The target was a thioredoxin family protein from Micrococcales.

Target sequence: MSEHTLTVLLVPDCPHAAHALDLAQQALVAIGLNATIETLEINDQAQADRLQFAGSPSFHLDGTDLFPTNSPPAIACRVYPTTAGLSGTPDLRDLTDALNAASH

Starting binder sequence: NNSNGNLDIILRYEPKKKGKRAKVRVDFYVEEGAEIDEEEVERGLENFLEDFFELMGVEDIEELKEEALEQFREWYRRRFLQ

Backbone model:
Amino acid sequence: MSEHTLTVLLVPDCPHAAHALDLAQQALVAIGLNATIETLEINDQAQADRLQFAGSPSFHLDGTDLFPTNSPPAIACRVYPTTAGLSGTPDLRDLTDALNAASH
Amino acid sequence: NNSNGNLDIILRYEPKKKGKRAKVRVDFYVEEGAEIDEEEVERGLENFLEDFFELMGVEDIEELKEEALEQFREWYRRRFLQ
């Protein structure tokens, strides 16, 4: 069984950073996925382009964005649709569903 | 639920600095053929901006919120109303 890396990509001073990390932790526990959580700070456009960073926070499993997007790479805040409306982080269920789909 | 199709929203906020007022820019991206409910998205965006600017401790929330909402209205007009 291979170990995964779940990367939470953030801009400096992202107000959603703590919640995003908490969601990442909760999601891994919820599905029992063996993964290391990393944070990565994105602070220039070349880095965003190279990593396909679609705004903060983003969640990448083994380098792949869990939420495919139509937006170009950006040093910006990412807005997620949730059952409660627009948010700075995804619903936990959407994150766990994406992790399940990506880890098989 | 995402009744507005696959709408991706990206927000850039530049905090207030001496000699410069705070600024906000919002960008929107949709799949070809998507249908977007303007009023539903605008309402959701307004609520998000209120919470976001409150979290950021912004003094001029109403001004920045309206600035962002006008950017959405302009984008919507150009994208869907020709």

All structures and effects on binding were computed, not measured.

The first step, leucine 11 to isoleucine, rendered the binder less potent in the predictions. In the binder's first strand, Leu11 had formed a backbone hydrogen bond with target Cys77 and packed against that residue. Isoleucine kept the bond but leaned toward target Val79, while binder Phe48 gained contact with target Gly88. Branching closer to the backbone may have spoiled the fit against Cys77. The starting design remained the incumbent, the best design so far.

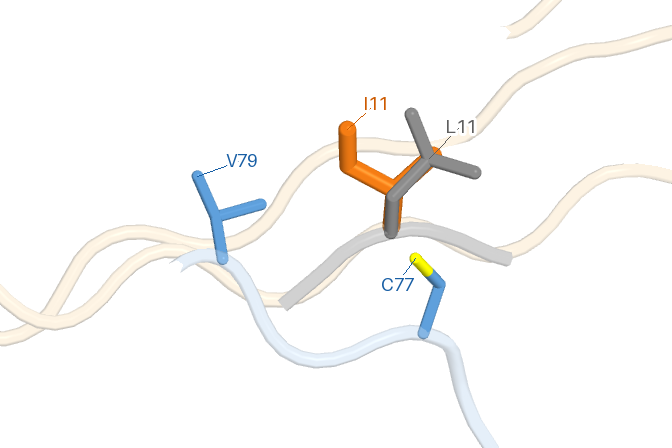
Leucine 11 to isoleucine, with the old side chain in gray, the new one in orange, and target Cys77 and Val79 in blue. Only one of the repeated predictions is pictured each time, with dashes for its possible hydrogen bonds; the text goes by what most predictions agree on, which may be fewer bonds.

Changing tyrosine 29 to arginine probably impaired binding, according to the model. From the second strand, the tyrosine had rested against target Asn70, Ser71 and Pro72. Arginine lost Pro72, and binder Asp8 lost its packing on target Thr69 and its hydrogen bond to the Asn70 backbone, although binder Ile9 reached target Leu86. Aromatic rings often stack well against proline, which may explain the preference. Tyr29 stayed.

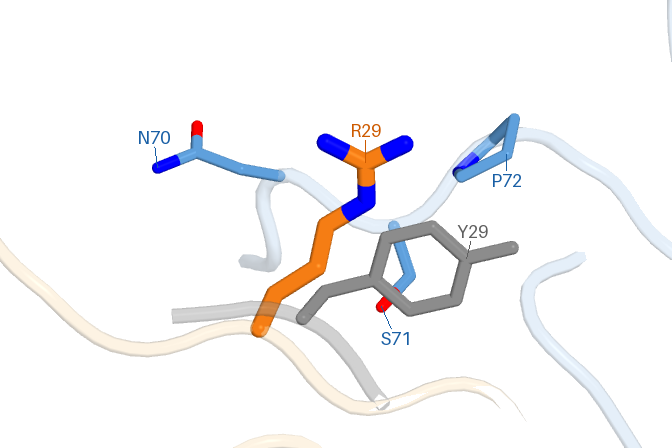
Tyrosine 29 to arginine, beside target Asn70, Ser71 and Pro72.

Once asparagine 4 to leucine was in the sequence, predicted affinity was higher. The asparagine, in the binder's first helix, had made no lasting contact with the target. Leucine settled against target Gly85 and Leu86, and binder Ile9 also met Leu86. A nonpolar side chain plausibly covered this hydrophobic spot better than an amide could. This design became the incumbent.

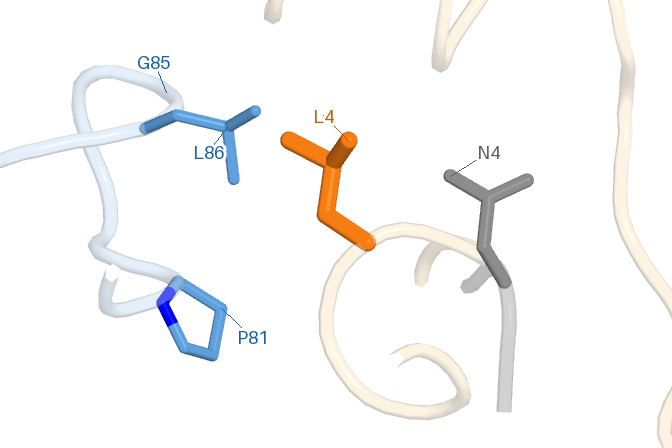
Asparagine 4 to leucine, with the old binder overlaid on the new pose, near target Pro81, Gly85 and Leu86.

When glycine 5 to arginine was applied, computed binding went up. Glycine, also in the first helix, had only grazed target Pro81. Arginine lay against that proline and formed a salt bridge with target Asp94. Its long aliphatic stem and positively charged tip seemed well matched to a nonpolar ring with a carboxylate nearby. Arg5 was carried forward with Leu4.

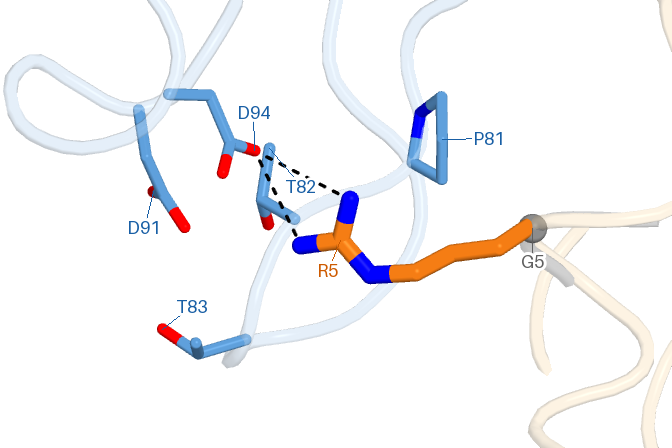
Glycine 5 to arginine, with target Pro81, Thr82, Thr83, Asp91 and Asp94.

Substituting isoleucine 10 to valine left the binder's predicted potency neither higher nor lower. In the first strand, Ile10 had packed against target Ser71 and Arg78. The shorter valine merely brushed target Ala54, Ser71, Ala76 and Cys77. Since the looser fit carried no evident cost, the isoleucine's packing may have contributed little. The incumbent was kept.

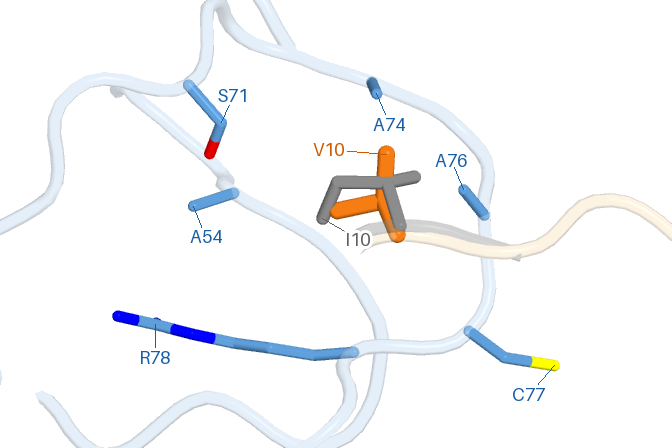
Isoleucine 10 to valine, among target Ala54, Ser71, Ala76, Cys77 and Arg78.

The next step, alanine 22 to glycine, probably made no difference to modelled binding. This position lay in a binder loop, and neither residue held a steady contact with the target. Removing the methyl group apparently took nothing from the interface, and the substitution was not adopted.

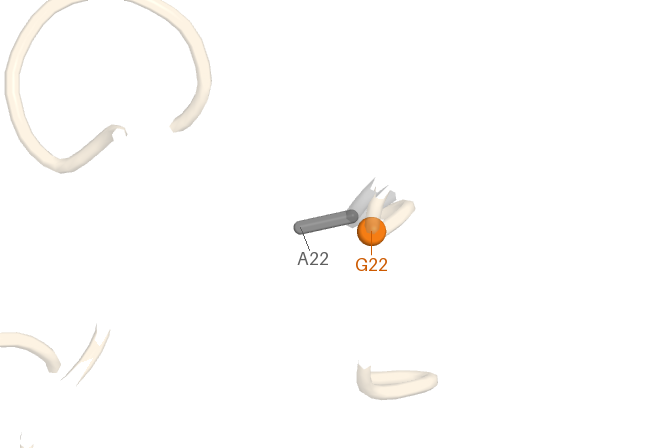
Alanine 22 to glycine, with no target residue near enough to be drawn.

With arginine 12 to threonine in place, expected affinity was unchanged. The first-strand arginine had rested on target Ala76, whereas threonine only skimmed target Ile75 and Ala76. Arg12 had no salt bridge with the target to lose, which may be why a small neutral residue served about as well. The incumbent retained its arginine.

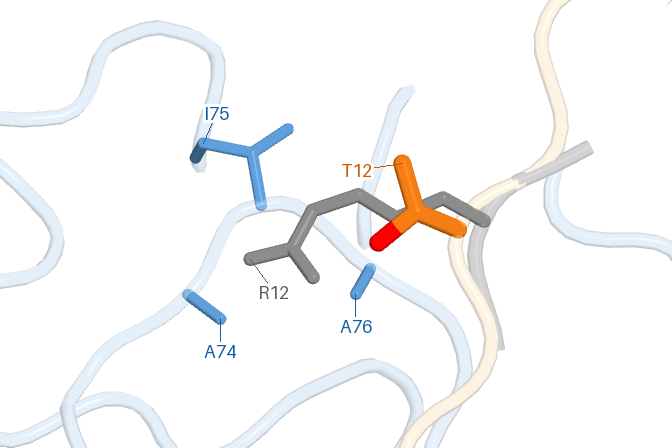
Arginine 12 to threonine, next to target Ala74, Ile75 and Ala76.

When isoleucine 10 to methionine was introduced, predicted binding stayed flat. The flexible methionine preserved the contacts with target Ser71 and Arg78 and extended to Ala54, Gly55 and Ala76. Binder Arg12 also gained a hydrogen bond to the backbone of target Ile75. These added contacts did not explain the neutral result, though together with the valine result it suggested that nonpolar bulk mattered little here. Methionine was set aside.

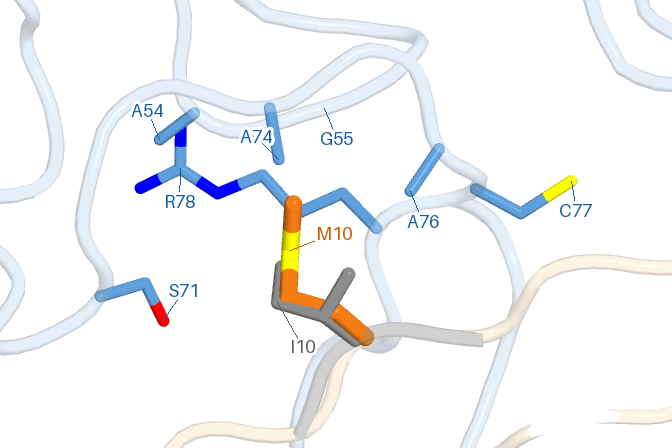
Isoleucine 10 to methionine, among target Ala54, Gly55, Ser71, Ala76 and Arg78.

Made together, isoleucine 10 to glutamine and glycine 44 to alanine rendered the binder more potent in the predictions. Glutamine stayed against target Ser71, gave up Arg78, and hydrogen bonded to the backbone of target Ala54 and Pro72. In the binder's second helix, Ala44 pressed against target Leu86, which glycine had scarcely reached. The amide may have satisfied backbone groups that nonpolar side chains could not, while alanine may have added packing and steadied the helix. Neither substitution was tested alone, so the credit could not be divided. Both entered the incumbent.

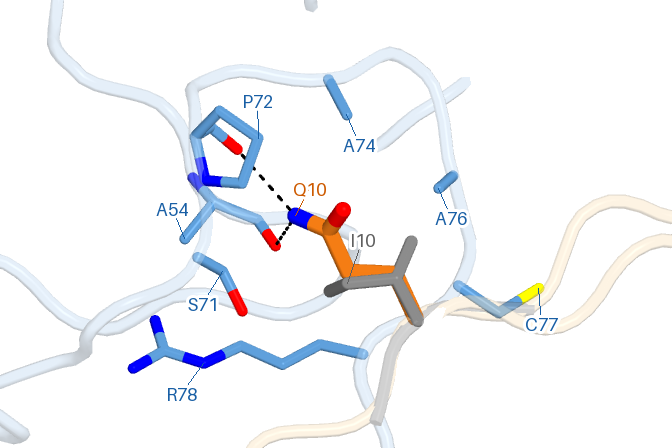
Isoleucine 10 to glutamine, with target residues including Ala54, Ser71, Pro72 and Arg78.

Changing phenylalanine 48 to leucine probably had no effect on computed binding. From the second helix, leucine met target Val79, Leu86 and Ser87, just as the ring had. Nearby, binder Leu45 lost contact with target Leu86, and binder Phe52 with target His16. A smaller hydrophobic side chain seemed adequate for this patch, but it offered no advantage and Phe48 stayed.

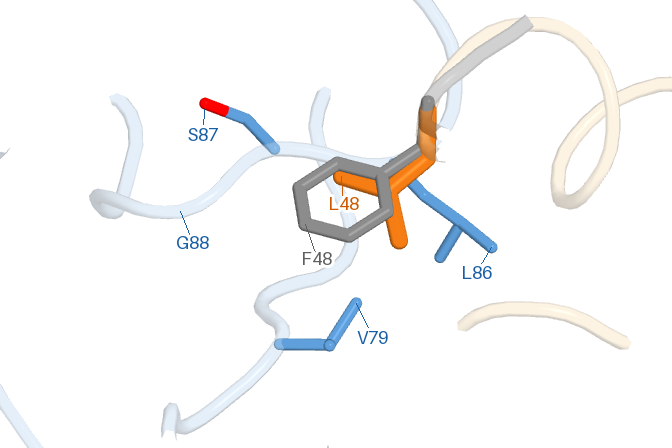
Phenylalanine 48 to leucine, facing target Val79, Leu86, Ser87 and Gly88.

Once leucine 11 to proline was in the sequence, predicted affinity was lower. Proline kept both the backbone bond and the packing with target Cys77, and also touched Val79. However, binder Ile9 lost its backbone hydrogen bond to target Val79 and its contact with Leu86, while binder Gln10 shifted from target Ser71 to Ala76. Proline's ring restricts the backbone, so it likely distorted the pairing of this strand with the target. The substitution was discarded.

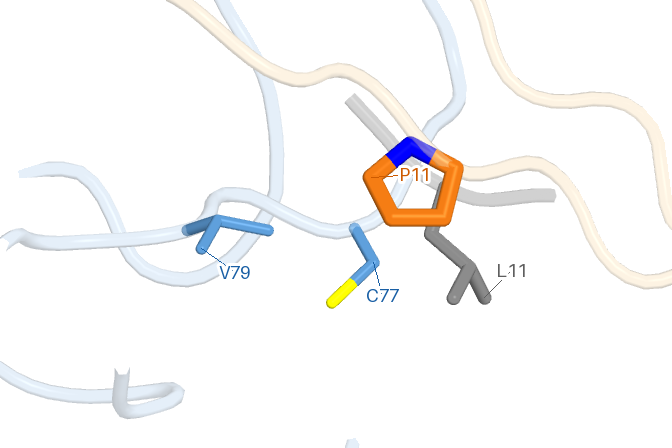
Leucine 11 to proline, beside target Cys77 and Val79.

When arginine 12 to glycine was applied, modelled binding held level. Removing the side chain ended the packing against target Ala76 and left this strand position without a persistent contact. As with threonine, the result implied that Arg12 contributed little to the interface. The incumbent did not change.

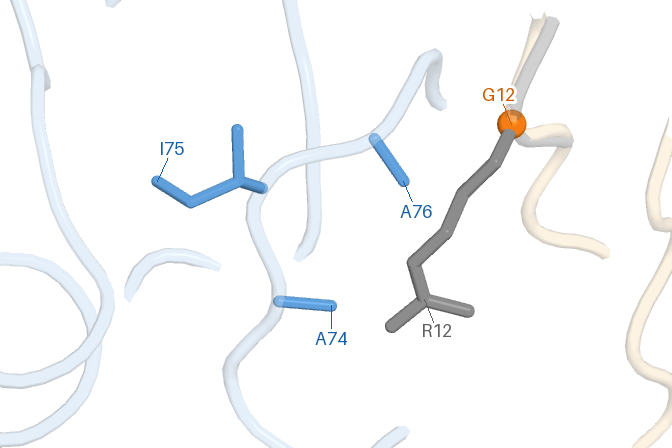
Arginine 12 to glycine, near target Ala74, Ile75 and Ala76.

The substitution of leucine 45 to isoleucine was predicted to make the binder neither more nor less potent. Leu45, in the second helix, had packed against target Leu86, and isoleucine made only glancing contact there. Binder Leu4, Ile9, Ala44 and Phe48 also surrounded that target leucine and perhaps cushioned the loss. Leu45 was retained.

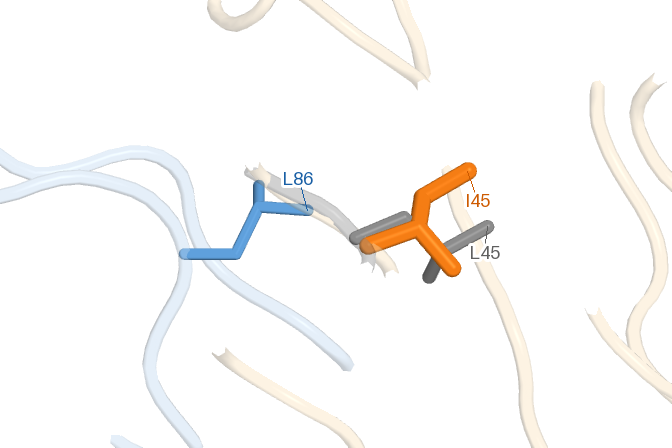
Leucine 45 to isoleucine, opposite target Leu86.

Going from phenylalanine 52 to tyrosine probably made no difference to binding, by the model's estimate. The second-helix phenylalanine had lain against target His16 and Cys77, and tyrosine kept only His16. Its hydroxyl found no hydrogen bond on the target, so the ring common to both residues may have been the useful part. The incumbent kept Phe52.

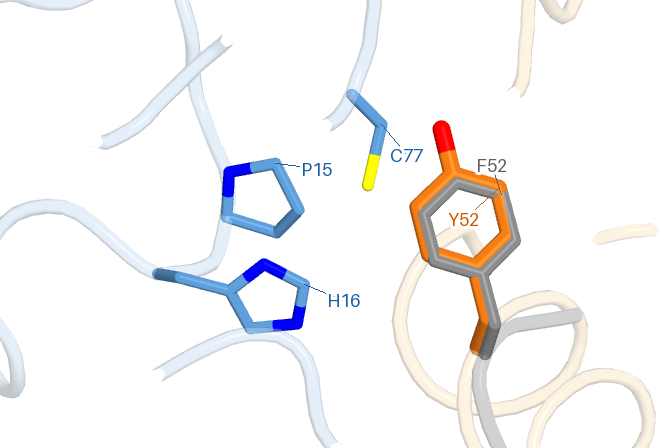
Phenylalanine 52 to tyrosine, with target Pro15, His16 and Cys77.

With leucine 4 to asparagine and arginine 5 to asparagine both in place, expected affinity was lower. Position 4, back to its starting residue, let go of target Gly85 and Leu86 and only brushed Pro81. Position 5 lost its packing on target Pro81 and its salt bridge to Asp94. A new contact between binder Ala44 and target Gly85 did not compensate. The separate costs were unknown, but the decline agreed with the earlier gain at each of these first-helix positions. Neither substitution was kept.

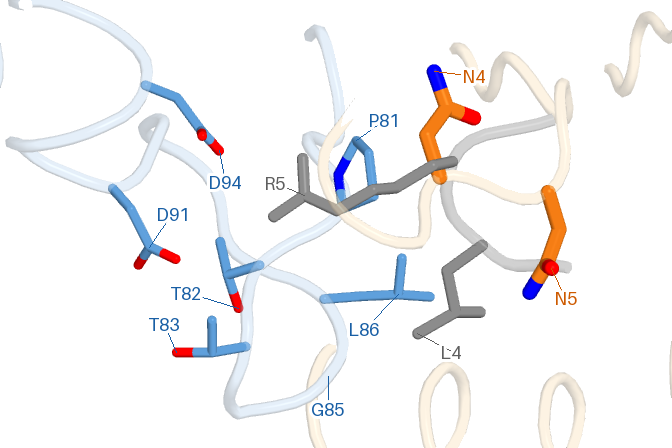
Leucine 4 to asparagine and arginine 5 to asparagine, near target Pro81, Gly85, Leu86 and Asp94.

When leucine 45 to tryptophan was introduced, computed binding stayed flat. The large indole maintained contact with target Leu86 and reached Val79, and binder Leu55 picked up target His16. Meanwhile, binder Ile9 lost its packing on target Leu86, as did binder Leu11 on target Cys77. Gains along the helix may have been offset by losses along the strand. The incumbent stood.

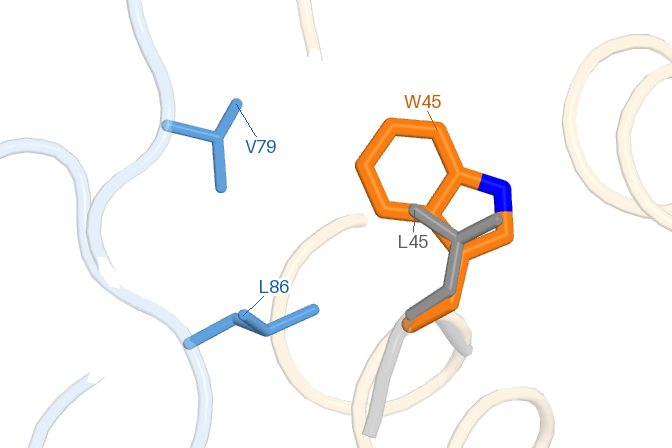
Leucine 45 to tryptophan, alongside target Val79 and Leu86.

Changing leucine 55 to histidine left the binder about equally potent in the predictions. From the second helix, leucine had leaned on target Pro15, while the more polar histidine hardly touched it. That tolerance suggested a minor contact at the edge of the interface. Histidine was not carried forward.

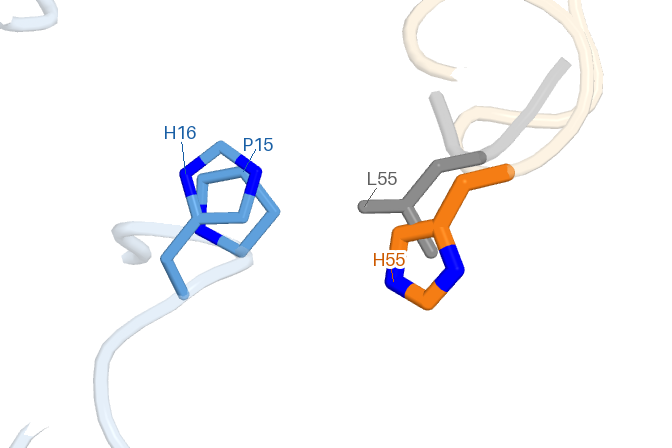
Leucine 55 to histidine, next to target Pro15 and His16.

Combining glutamate 31 to aspartate with phenylalanine 48 to leucine probably did not alter modelled binding. In a binder loop, Asp31 formed a hydrogen bond to target Asn70, which glutamate had only grazed. Leu48 again kept the contacts with target Val79, Leu86 and Ser87, while binder Leu45 and Phe52 again parted from target Leu86 and His16, respectively. Because Leu48 alone had been neutral, the new bond seemed to add little, perhaps because water competed for it. Neither substitution was adopted.

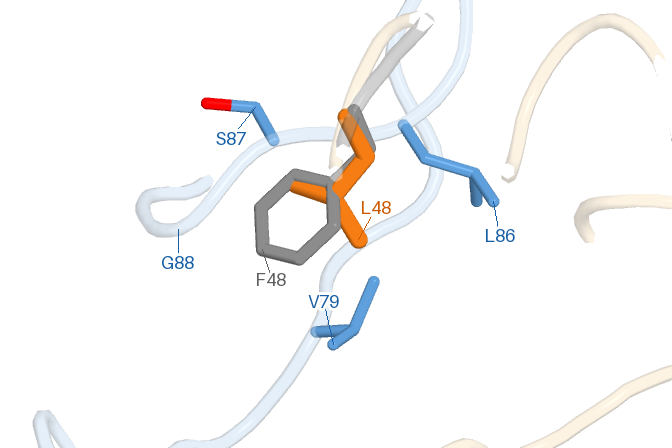
Phenylalanine 48 to leucine, with target Val79, Leu86, Ser87 and Gly88.

The best design overall came from the ninth step and was predicted to bind far better than the start, with a confidently modelled interface. It carried asparagine 4 to leucine, glycine 5 to arginine, isoleucine 10 to glutamine and glycine 44 to alanine.

Final binder sequence: NNSLRNLDIQLRYEPKKKGKRAKVRVDFYVEEGAEIDEEEVERALENFLEDFFELMGVEDIEELKEEALEQFREWYRRRFLQ

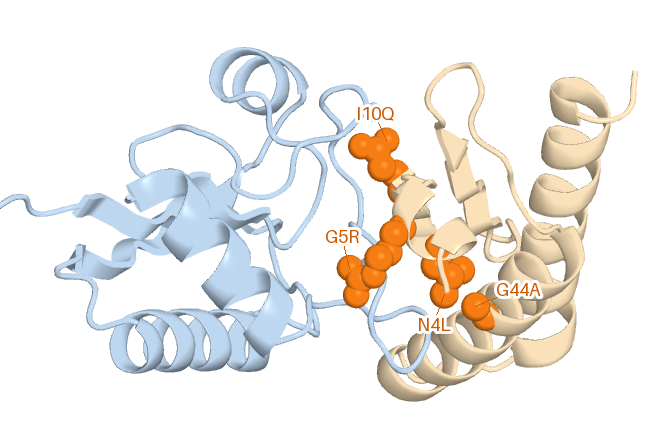
The whole final complex, with the target in pale blue, the binder in pale orange, and side chains that differ from the start as orange spheres.

Against this target, the predictions favored a binder strand paired backbone to backbone, through Ile9 with target Val79 and through Leu11 with target Cys77. They preferred leucine at binder position 11 and the aromatic Tyr29 against target Pro72, with binder Asp8 hydrogen bonding to target Thr69 and Asn70 nearby. The clearest individual gains came from the first helix, with a hydrophobic residue at position 4 for target Gly85 and Leu86, and a long, positively charged one at position 5 for target Pro81 and Asp94. Binder Gln10, bonding to the target backbone, and Ala44, joining the nonpolar cluster around target Leu86, were favored as a pair.

Binder positions 45, 48 and 52 accepted the other hydrophobic or aromatic residues tried, and positions 12, 22 and 55 were indifferent to their substitutions. Extra nonpolar contact at position 10 or bulk at 45 brought no predicted benefit. The predictions argued against proline or isoleucine at position 11, arginine at 29, and short polar side chains at 4 and 5 together.